Interviewer: The site centres on the serine of a Gly-Gly-His-Ser-Leu motif, which normally bears the phosphopantetheine arm in this carrier domain of Bacillus subtilis surfactin synthase subunit 2.

The target sequence is: APETALEESLCRIWQKTLGIEAIGIDDNFFDLGGHSLKGMMLIANIQAELEKSVPLKALFEQPTVRQLAAYMEASA

The starting antibody Fv is: VH: EVQLVQSGAEVKKPGESLKISCQAFGYTFTNYVIEWIRQMPGQGLEWIGLILFQHSLTNYNENFKGQATLSADKSSSTAYLQWSSLKASDTAMYFCARTDIGYNDDELFEYWGQGTMVTVSS VL: DVVMTQTPLSLPVTPGEPASISCTSGQSLTYKRNKGMLHWYLQKPGQSPKLLIYKISNRASGVPDRFSGSGSGTDFTLKISRVEAEDVGVYFCSQLLLLPQTFGQGTKLEIK

In silico complex, binder last:
């Protein structure tokens, strides 16, 4: 379950990008059906909805909502 | 039917720049990716990079960063590859390919252009 | 970068006989819900590459059922059950699970 507002937002964006209804914040993007092409869409959706730029490589290295949220907060 | 048509062959000298186009015809999906791939004569395939057409968001092969630039013109459904300061070793066939990533989770649709031969010689 | 290694690099085949091409990745390409973005292409002489098999085992539209793909983890195989003259060309595997996209070296299939 999301613990922060950023984690809640990322869960919604993950769900939208992957077309799934339920995700946990520790679920791996690739285990949920993600790959580099959907990752590009995810990054684009993060920019559009949250106005934050996230390098695609960050997703590959931090592939859960919890991990990516932590990355984004540390980089802010 | 979806078709990608690339601009014609080019003969260049070292140090010149290149701009080749890739125009989509047929049906245009809103969420697709244009990839650029090159093939030196008699050799395998090298990925140059991709552009997320709708958002103009790019990702490049690190070997070509600073040389290759990808862009797109949504109104004409055309993607571009620009290459600065050509070398003889950039002689290759350059392909674009379109991948539809938001259409169907169980399918991958991929369409390739016919290729643009670029010859760089003194 | 995910290194893709193909074997053999040259594959002479008698028409009507089976053929098999191996592709090995430097890291696993398969996940729970993700079968992997491991694809096979055929480039016939003088043509652009064309998609044959996507996501390990799915035949692209118009590809005959004598072509099949299989594999998991790091080991993948393309099989042709009965080679025909029209199958001549260079076969490439590729992965697009992670960027940069990477390709195997290619396998040249020839009629002997």
């Amino acid at each position: 379950a999301p613990e922060t507002a950023l984690e809640e937002s990322l869960c919604r964006i993950w769900q939208k990008t992957l077309g799934i209804e339920a995700i946990g914040i520790d679920d791996n993007f690739f285990d949920l059906g993600g790959h580099s092409l959907k990752g590009m869409m995810l990054i684009a959706n993060i920019q559009a909805e949250l106005e934050k730029s996230v390098p695609l490589k960050a997703l590959f290295e931090q592939p859960t909502v919890r991990q990516l949220a932590a990355y984004m907060e540390a980089s802010a | 039917e979806v078709q990608l048509v690339q601009s014609g062959a080019e003969v260049k000298k070292p140090g010149e720049s290149l701009k080749i186009s890739c125009q989509a015809f047929g049906y245009t999906f809103t969420n697709y990716v244009i990839e650029w791939i090159r093939q030196m004569p008699g050799q395998g395939l090298e990925w140059i990079g991709l552009i997320l057409f709708q958002h103009s968001l790019t990702n490049y092969n690190e070997n070509f960063k600073g040389q290759a630039t990808l862009s797109a013109d949504k109104s004409s459904s055309t993607a571009y590859l620009q290459w600065s300061s050509l070398k003889a070793s950039d002689t290759a066939m350059y392909f674009c390919a379109r991948t539809d990533i938001g259409y169907n989770d169980d399918e991958l649709f991929e369409y390739w252009g016919q290729g643009t031969m670029v010859t760089v010689s003194s | 970068d995910v290194v893709m290694t193909q074997t053999p690099l040259s594959l002479p085949v008698t028409p009507g006989e089976p053929a098999s091409i191996s592709c090995t990745s430097g890291q696993s390409l398969t996940y729970k819900r993700n079968k992997g973005m491991l694809h096979w292409y055929l480039q016939k002489p003088g043509q652009s590459p064309k998609l044959l098999i996507y996501k390990i085992s799915n035949r692209a539209s118009g590809v005959p059922d004598r072509f099949s793909g299989s594999g998991s983890g790091t080991d993948f195989t393309l099989k042709i059950s009965r080679v025909e003259a029209e199958d001549v060309g260079v076969y490439f595997c590729s992965q697009l699970l992670l960027l940069p996209q990477t390709f195997g070296q290619g396998t040249k299939l020839e009629i002997k």

What are the answers based on?

Designer: Every structure and binding verdict here is computed, not measured. H: and L: mark the antibody's heavy and light chains, each numbered sequentially, and unprefixed residues are the target's, that serine being Ser36. Each candidate is built on and compared with the incumbent, the best design so far.

Interviewer: H:Thr58 in CDR-H2 grazes Met40, and L:Leu99 in CDR-L3 rests against Ser36 and Leu56. What is the expected binding outcome of H:Thr58→Ile with L:Leu99→Phe?

Designer: Probably diminished binding. The isoleucine makes no lasting contact. The phenylalanine adds Leu37, Met40 and a backbone hydrogen bond to Ser36, but heavy-chain contacts with Leu37 and Ile43 disappear, as does the H:Asp105 salt bridge to Lys38. The ring may displace its neighbours, though either mutation could be responsible.

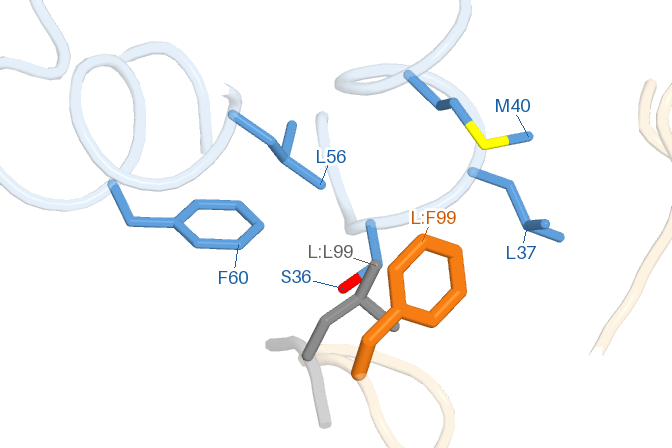
L:Leu99→Phe near Ser36, Met40 and Leu56, with the old side chain gray, the new one orange and target residues blue. Each close-up shows one of several predicted models, with close polar atoms joined by dashes; a bond that most other predictions lack is treated as absent in the text.

Interviewer: H:Leu50 in CDR-H2 touches Met40. L:Leu97 in CDR-L3 lies against Phe30 and His35 and hydrogen-bonds to Ser36, backbone to backbone. Do H:Leu50→Phe and L:Leu97→Pro improve binding, or are they a liability?

Designer: They are predicted to be a severe liability, and no reliable bound arrangement emerges. Proline lacks an amide hydrogen and restricts the backbone, so it could disrupt the Ser36 bond, while phenylalanine might crowd Met40.

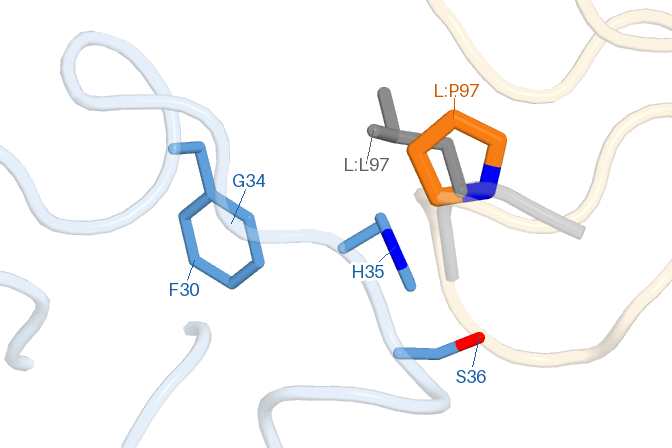
L:Leu97→Pro beside Phe30, His35 and Ser36.

Interviewer: H:Gly102 and H:Tyr103 in CDR-H3 have no consistent target contact. If the incumbent acquires H:Gly102→Pro and H:Tyr103→Val, which direction would binding move?

Designer: Upward, most likely, and this becomes the incumbent. The proline brushes Lys38, and the valine skims Lys16 through Gly19. CDR-L1 gains hydrogen bonds to Asp31 and Phe30, although the Lys38 salt bridge goes. Proline and branched valine may stiffen the loop in a useful shape.

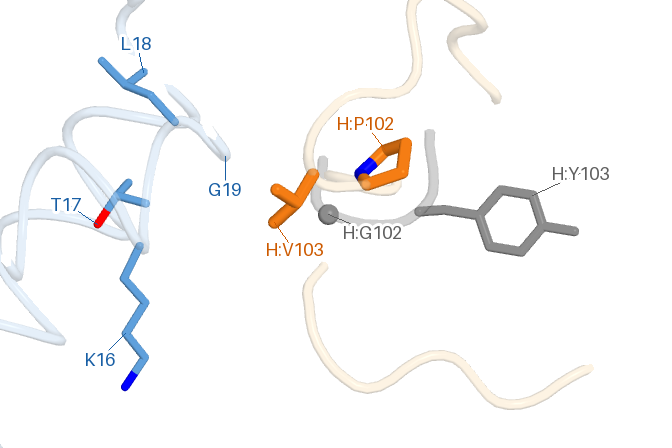
H:Gly102→Pro and H:Tyr103→Val near Lys16 through Gly19, with the old binder laid onto the new pose.

Interviewer: L:Tyr31 in CDR-L1 leans on Phe30 and Asp31. Should L:Tyr31→Asp be considered a gain-of-binding variant?

Designer: No, it is predicted to lose binding. The new carboxylate sits close to the target's Asp31, and nearby light-chain contacts with Phe30, Asp31 and Leu37 fall away. Charge repulsion and the loss of aromatic cover over Phe30 probably both contribute.

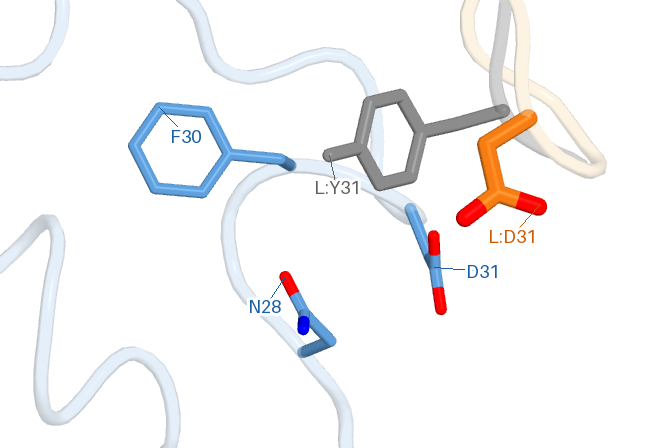
L:Tyr31→Asp beside Asn28, Phe30 and Asp31.

Interviewer: L:Leu96 in CDR-L3 touches Leu37 and, like L:Leu97 over Phe30 and His35, bonds to Ser36 through its backbone. Is L:Leu96→Gly with L:Leu97→Tyr neutral for binding?

Designer: No, it is predicted to be highly detrimental. Both Ser36 bonds survive and tyrosine keeps the old partners, but glycine gives up Leu37, and other contacts with Leu37, Met41 and Asp31 go. A looser backbone beside a bulkier ring may unsettle this central loop.

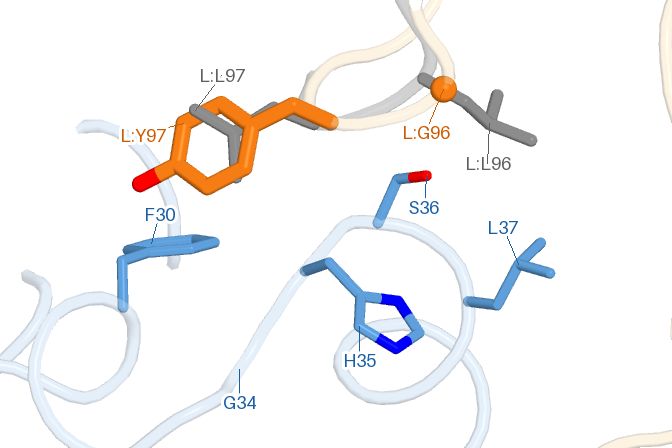
L:Leu96→Gly and L:Leu97→Tyr around Phe30, His35, Ser36 and Leu37.

Interviewer: In CDR-L1, L:Lys32 lies against Asp31, and both it and L:Arg33 hydrogen-bond to that residue through their backbones. With L:Lys32→Arg and L:Arg33→Pro, would binding get stronger?

Designer: No, it is expected to weaken instead. The new arginine bonds to the Asp31 backbone, but the proline loses touch with the target, and L:Asn34 lets go of Phe30, Gly33 and Gly34. I suspect the proline, which cannot donate a backbone hydrogen bond.

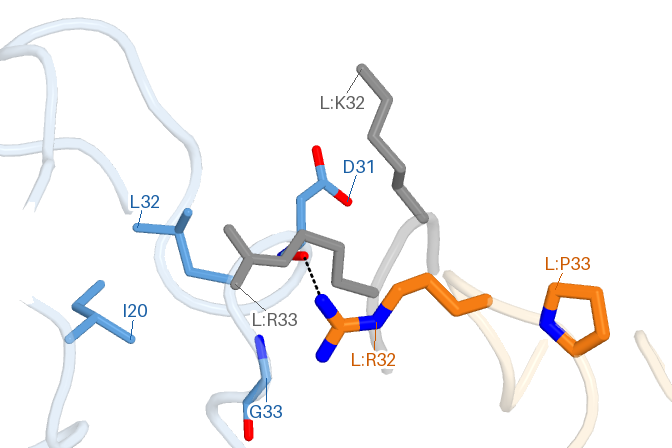
L:Lys32→Arg and L:Arg33→Pro near Asp31, Leu32 and Gly33.

Interviewer: H:Leu52 in CDR-H2 sits against Met40 and Met41. What outcome is expected from H:Leu52→Phe?

Designer: Probably diminished binding. The ring keeps both methionines and reaches Ala44, but H:Leu57 loses Met40 and Ile43. This hydrophobic helix face seems well filled already, so enlarging one side chain costs its neighbour.

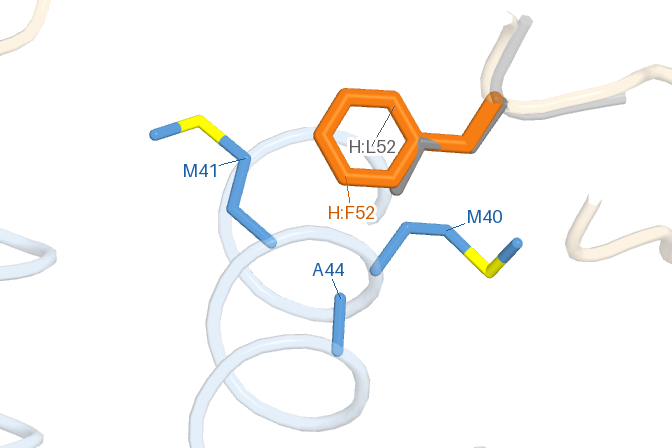
H:Leu52→Phe against Met40, Met41 and Ala44.

Interviewer: H:Val103 skims Lys16 through Gly19, and L:Arg33 has its backbone bond to Asp31. Is H:Val103→Met with L:Arg33→Pro an improvement or a liability?

Designer: A predicted liability. Methionine only grazes Lys16 and Lys38. The proline again disengages, and neighbouring CDR-L1 contacts with Phe30, Asp31 and Gly33 vanish. That repetition casts more suspicion on the proline without clearing the methionine.

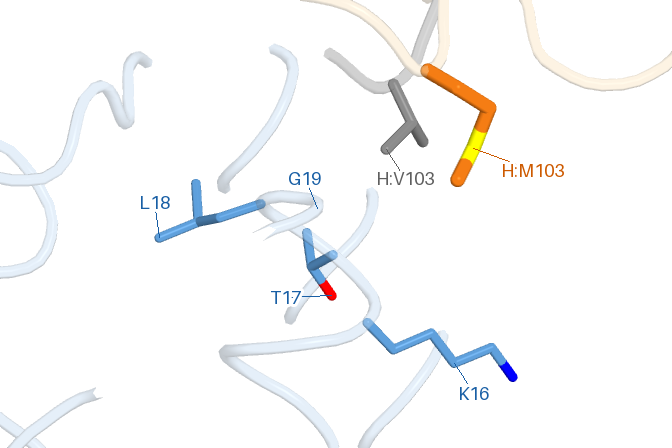
H:Val103→Met near Lys16 through Gly19.

Interviewer: H:Thr30 in CDR-H1 makes no regular contact, while L:Leu96 touches Leu37 and bonds to Ser36. Which way would H:Thr30→Pro with L:Leu96→Asp move binding?

Designer: Upward, most likely, and both mutations join the incumbent. The proline stays clear of the target, and the aspartate keeps the Ser36 backbone bond but not Leu37. L:Arg33 settles against Asp31 and Leu32, while two CDR-L1 hydrogen bonds and another Leu37 contact lapse. These contacts don't explain the gain. Proline might brace its loop, or aspartate might suit the start of the Ser36 helix, where negative charge is often favorable.

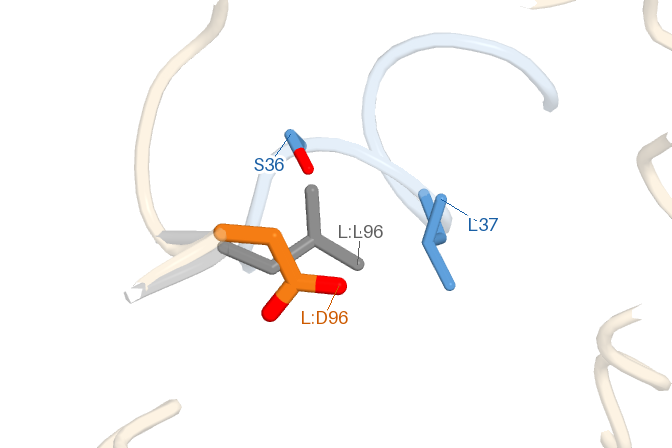
L:Leu96→Asp beside Ser36 and Leu37.

Interviewer: H:Ile101 in CDR-H3 spans Leu37, Lys38 and Met41, and L:Tyr31 covers Phe30 and Asp31. Is H:Ile101→Val with L:Tyr31→Trp a gain-of-binding variant?

Designer: No, it loses binding in the prediction. Valine falls short of Met41, and tryptophan keeps only Phe30. H:His55 also leaves Met41, and L:Leu97 leaves Phe30. One side chain may be too short and the other too broad, but their effects can't be separated.

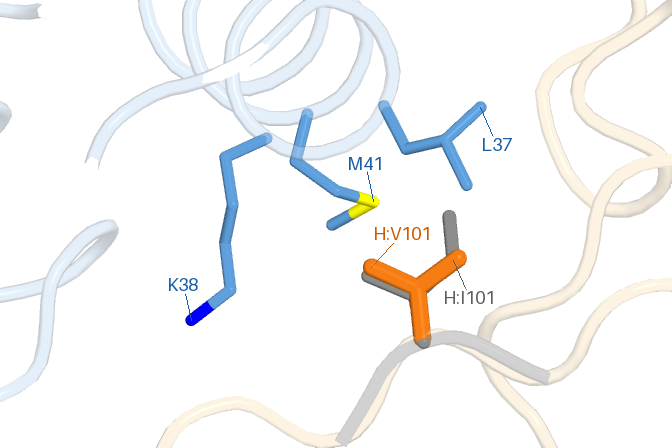
H:Ile101→Val near Leu37, Lys38 and Met41.

Interviewer: H:Pro102 brushes Lys38, and L:Asp96 has the backbone bond to Ser36. Is H:Pro102→Asn with L:Asp96→Ser a neutral change?

Designer: No, it is computed to be detrimental. Both replacements keep those same contacts, so the cause lies elsewhere, perhaps in losing proline's rigidity or aspartate's charge.

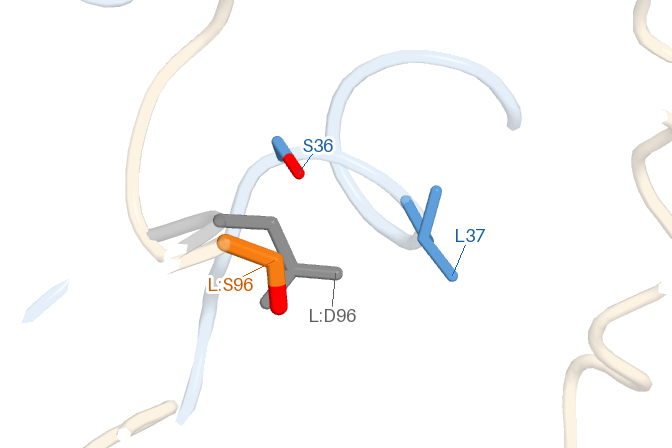
L:Asp96→Ser beside Ser36 and Leu37.

Interviewer: H:Leu108 in CDR-H3 has no persistent target contact. If the binder carried H:Leu108→Arg, would binding get stronger?

Designer: Yes, it is predicted to get stronger, and the incumbent takes this mutation. Arginine doesn't engage the target either, so the effect is presumably indirect. It might steady CDR-H3 through the nearby acidic residues in that loop.

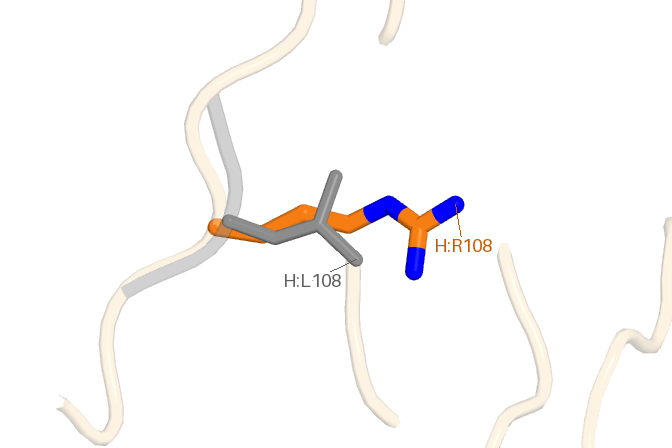
H:Leu108→Arg, with no target residue close enough to be drawn.

Interviewer: L:Asn34 in CDR-L1 hydrogen-bonds to the Gly34 backbone, and L:Leu99 meets Ser36 and Leu56. What is expected of L:Asn34→Tyr with L:Leu99→Phe?

Designer: Probably greatly diminished binding. Tyrosine trades the hydrogen bond for contact with Phe30, and L:Tyr31 loses both Phe30 and Asp31, suggesting the rings compete. Phenylalanine adds Met40 and L:Lys35 reaches Gly33, but H:His55 loses Met41. Either mutation could account for the fall.

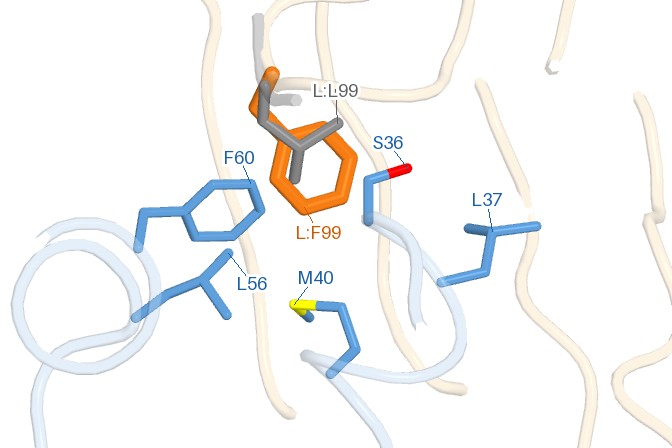
L:Leu99→Phe among Ser36, Met40, Leu56 and Phe60.

Interviewer: L:Lys32 rests against Asp31. Does L:Lys32→Arg alone improve binding, or is it a liability?

Designer: Neither; it is predicted to be about neutral, and the incumbent keeps lysine. Arginine makes the same contact, as might be expected of another long, positive side chain. This further implicates L:Arg33→Pro in their earlier pairing, although the incumbent has since changed.

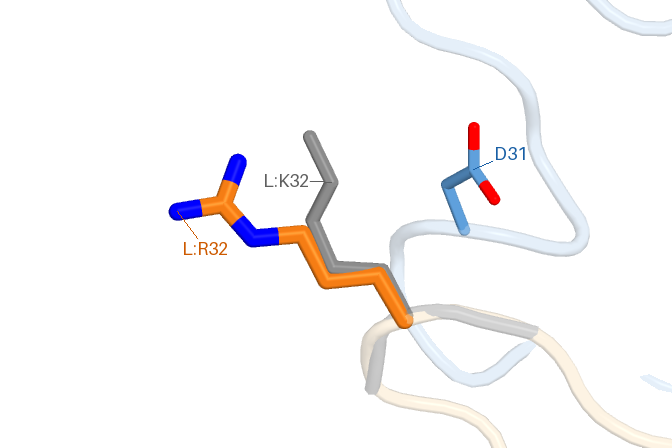
L:Lys32→Arg beside Asp31.

Interviewer: L:Leu99 lies against Ser36 and Leu56. Where would binding move with L:Leu99→Trp?

Designer: Downward, most likely. Tryptophan keeps Leu56 and reaches Phe60 but leaves Ser36. L:Asp96 gains a backbone-to-backbone bond with Ser36, yet H:His55 loses Met41 and L:Leu97 loses Phe30. The space appears sized for leucine, which also fits both candidates with phenylalanine here.

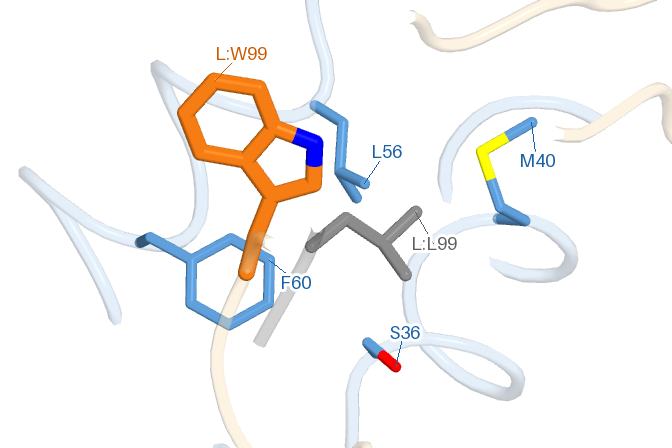
L:Leu99→Trp among Ser36, Leu56 and Phe60.

Interviewer: H:Asn31 in CDR-H1 touches Met41, and H:Leu50 touches Met40. Should H:Asn31→Gln with H:Leu50→Tyr count as a gain of binding?

Designer: No, the prediction is a loss. Glutamine keeps Met41, while tyrosine keeps Met40, adds Leu37 and bonds to the Ser36 backbone. L:Leu99 reaches Phe60, but the H:His55 contact with Met41 and the L:Leu97 contact with Phe30 go again. A ring here may shift the whole fit, though glutamine's part is unknown.

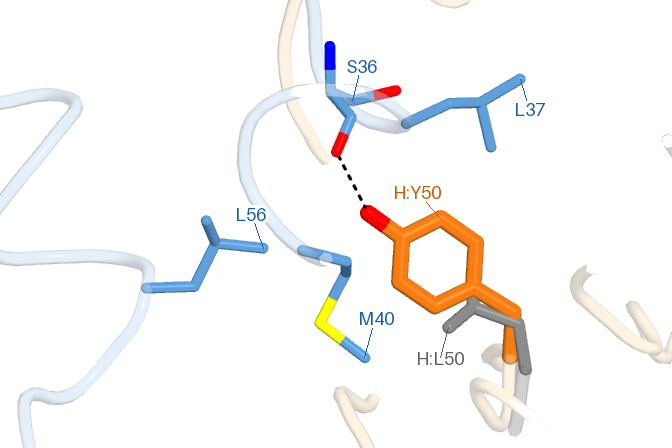
H:Leu50→Tyr near Ser36, Leu37 and Met40.

Interviewer: L:Lys32 touches Asp31, and L:Leu98 in CDR-L3 sits against Phe30 and Phe60. Is L:Lys32→Gln with L:Leu98→Gly neutral?

Designer: No, it is expected to be detrimental. Glutamine only grazes Asp31, and glycine hardly reaches Ser36 and Phe60. L:Arg33 stops leaning on Asp31, and L:Leu97 leaves Phe30. Removing a positive charge and uncovering two aromatic rings could each contribute.

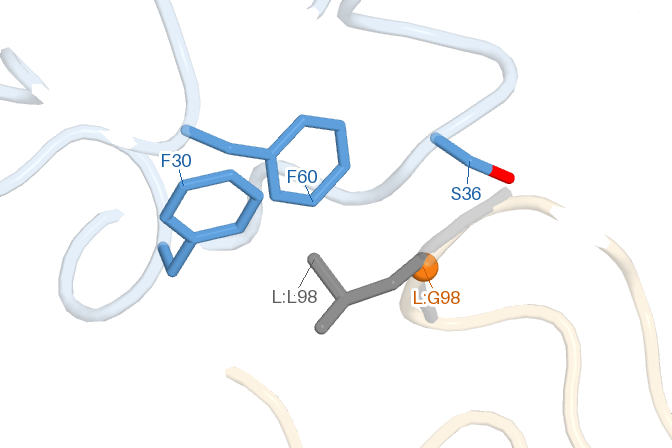
L:Leu98→Gly near Phe30, Ser36 and Phe60.

Interviewer: Which design comes out best overall?

Designer: The one carrying H:Thr30→Pro, H:Gly102→Pro, H:Tyr103→Val, H:Leu108→Arg and L:Leu96→Asp. It is predicted to bind far better than the start, with a confidently modelled interface in which the backbones of H:Pro102 and H:Val103 hydrogen-bond to Lys38.

Its sequence is: VH: EVQLVQSGAEVKKPGESLKISCQAFGYTFPNYVIEWIRQMPGQGLEWIGLILFQHSLTNYNENFKGQATLSADKSSSTAYLQWSSLKASDTAMYFCARTDIPVNDDERFEYWGQGTMVTVSS VL: DVVMTQTPLSLPVTPGEPASISCTSGQSLTYKRNKGMLHWYLQKPGQSPKLLIYKISNRASGVPDRFSGSGSGTDFTLKISRVEAEDVGVYFCSQDLLLPQTFGQGTKLEIK

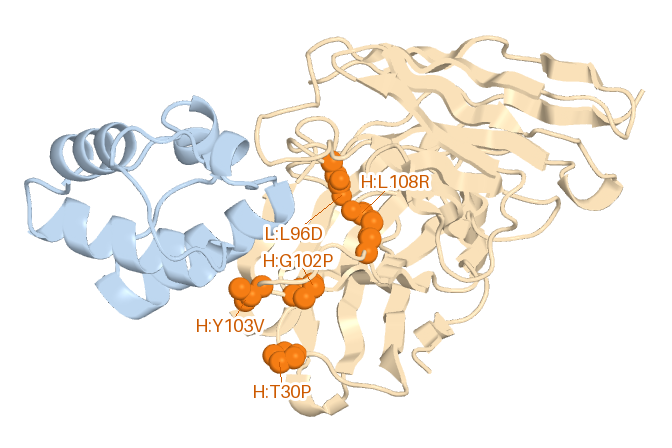
The final complex, with the target pale blue, the binder pale orange and side chains that differ from the start as orange spheres.

Interviewer: What does this target want from a binder?

Designer: The predictions favor backbone hydrogen bonds to Ser36 from L:Asp96 and L:Leu97, with leucines at L:97 to L:99 covering Phe30, His35, Leu56 and Phe60. The helix face from Leu37 to Ala44 suits medium aliphatic side chains, notably H:Leu50, H:Leu52, H:Leu57 and H:Ile101. Around Asp31 and Gly34, the favored set is L:Tyr31, lysine or arginine at L:32, L:Arg33 with its backbone bond, and L:Asn34.

Candidates fare worse with larger rings in place of the contact leucines, glycine in CDR-L3, negative charge facing Asp31, or proline at L:33 or L:97, though much of that evidence comes from paired mutations. The predicted gains come mostly from the margins, through prolines in heavy-chain loops alongside their partner mutations and through arginine at H:108, with the hydrophobic core largely preserved.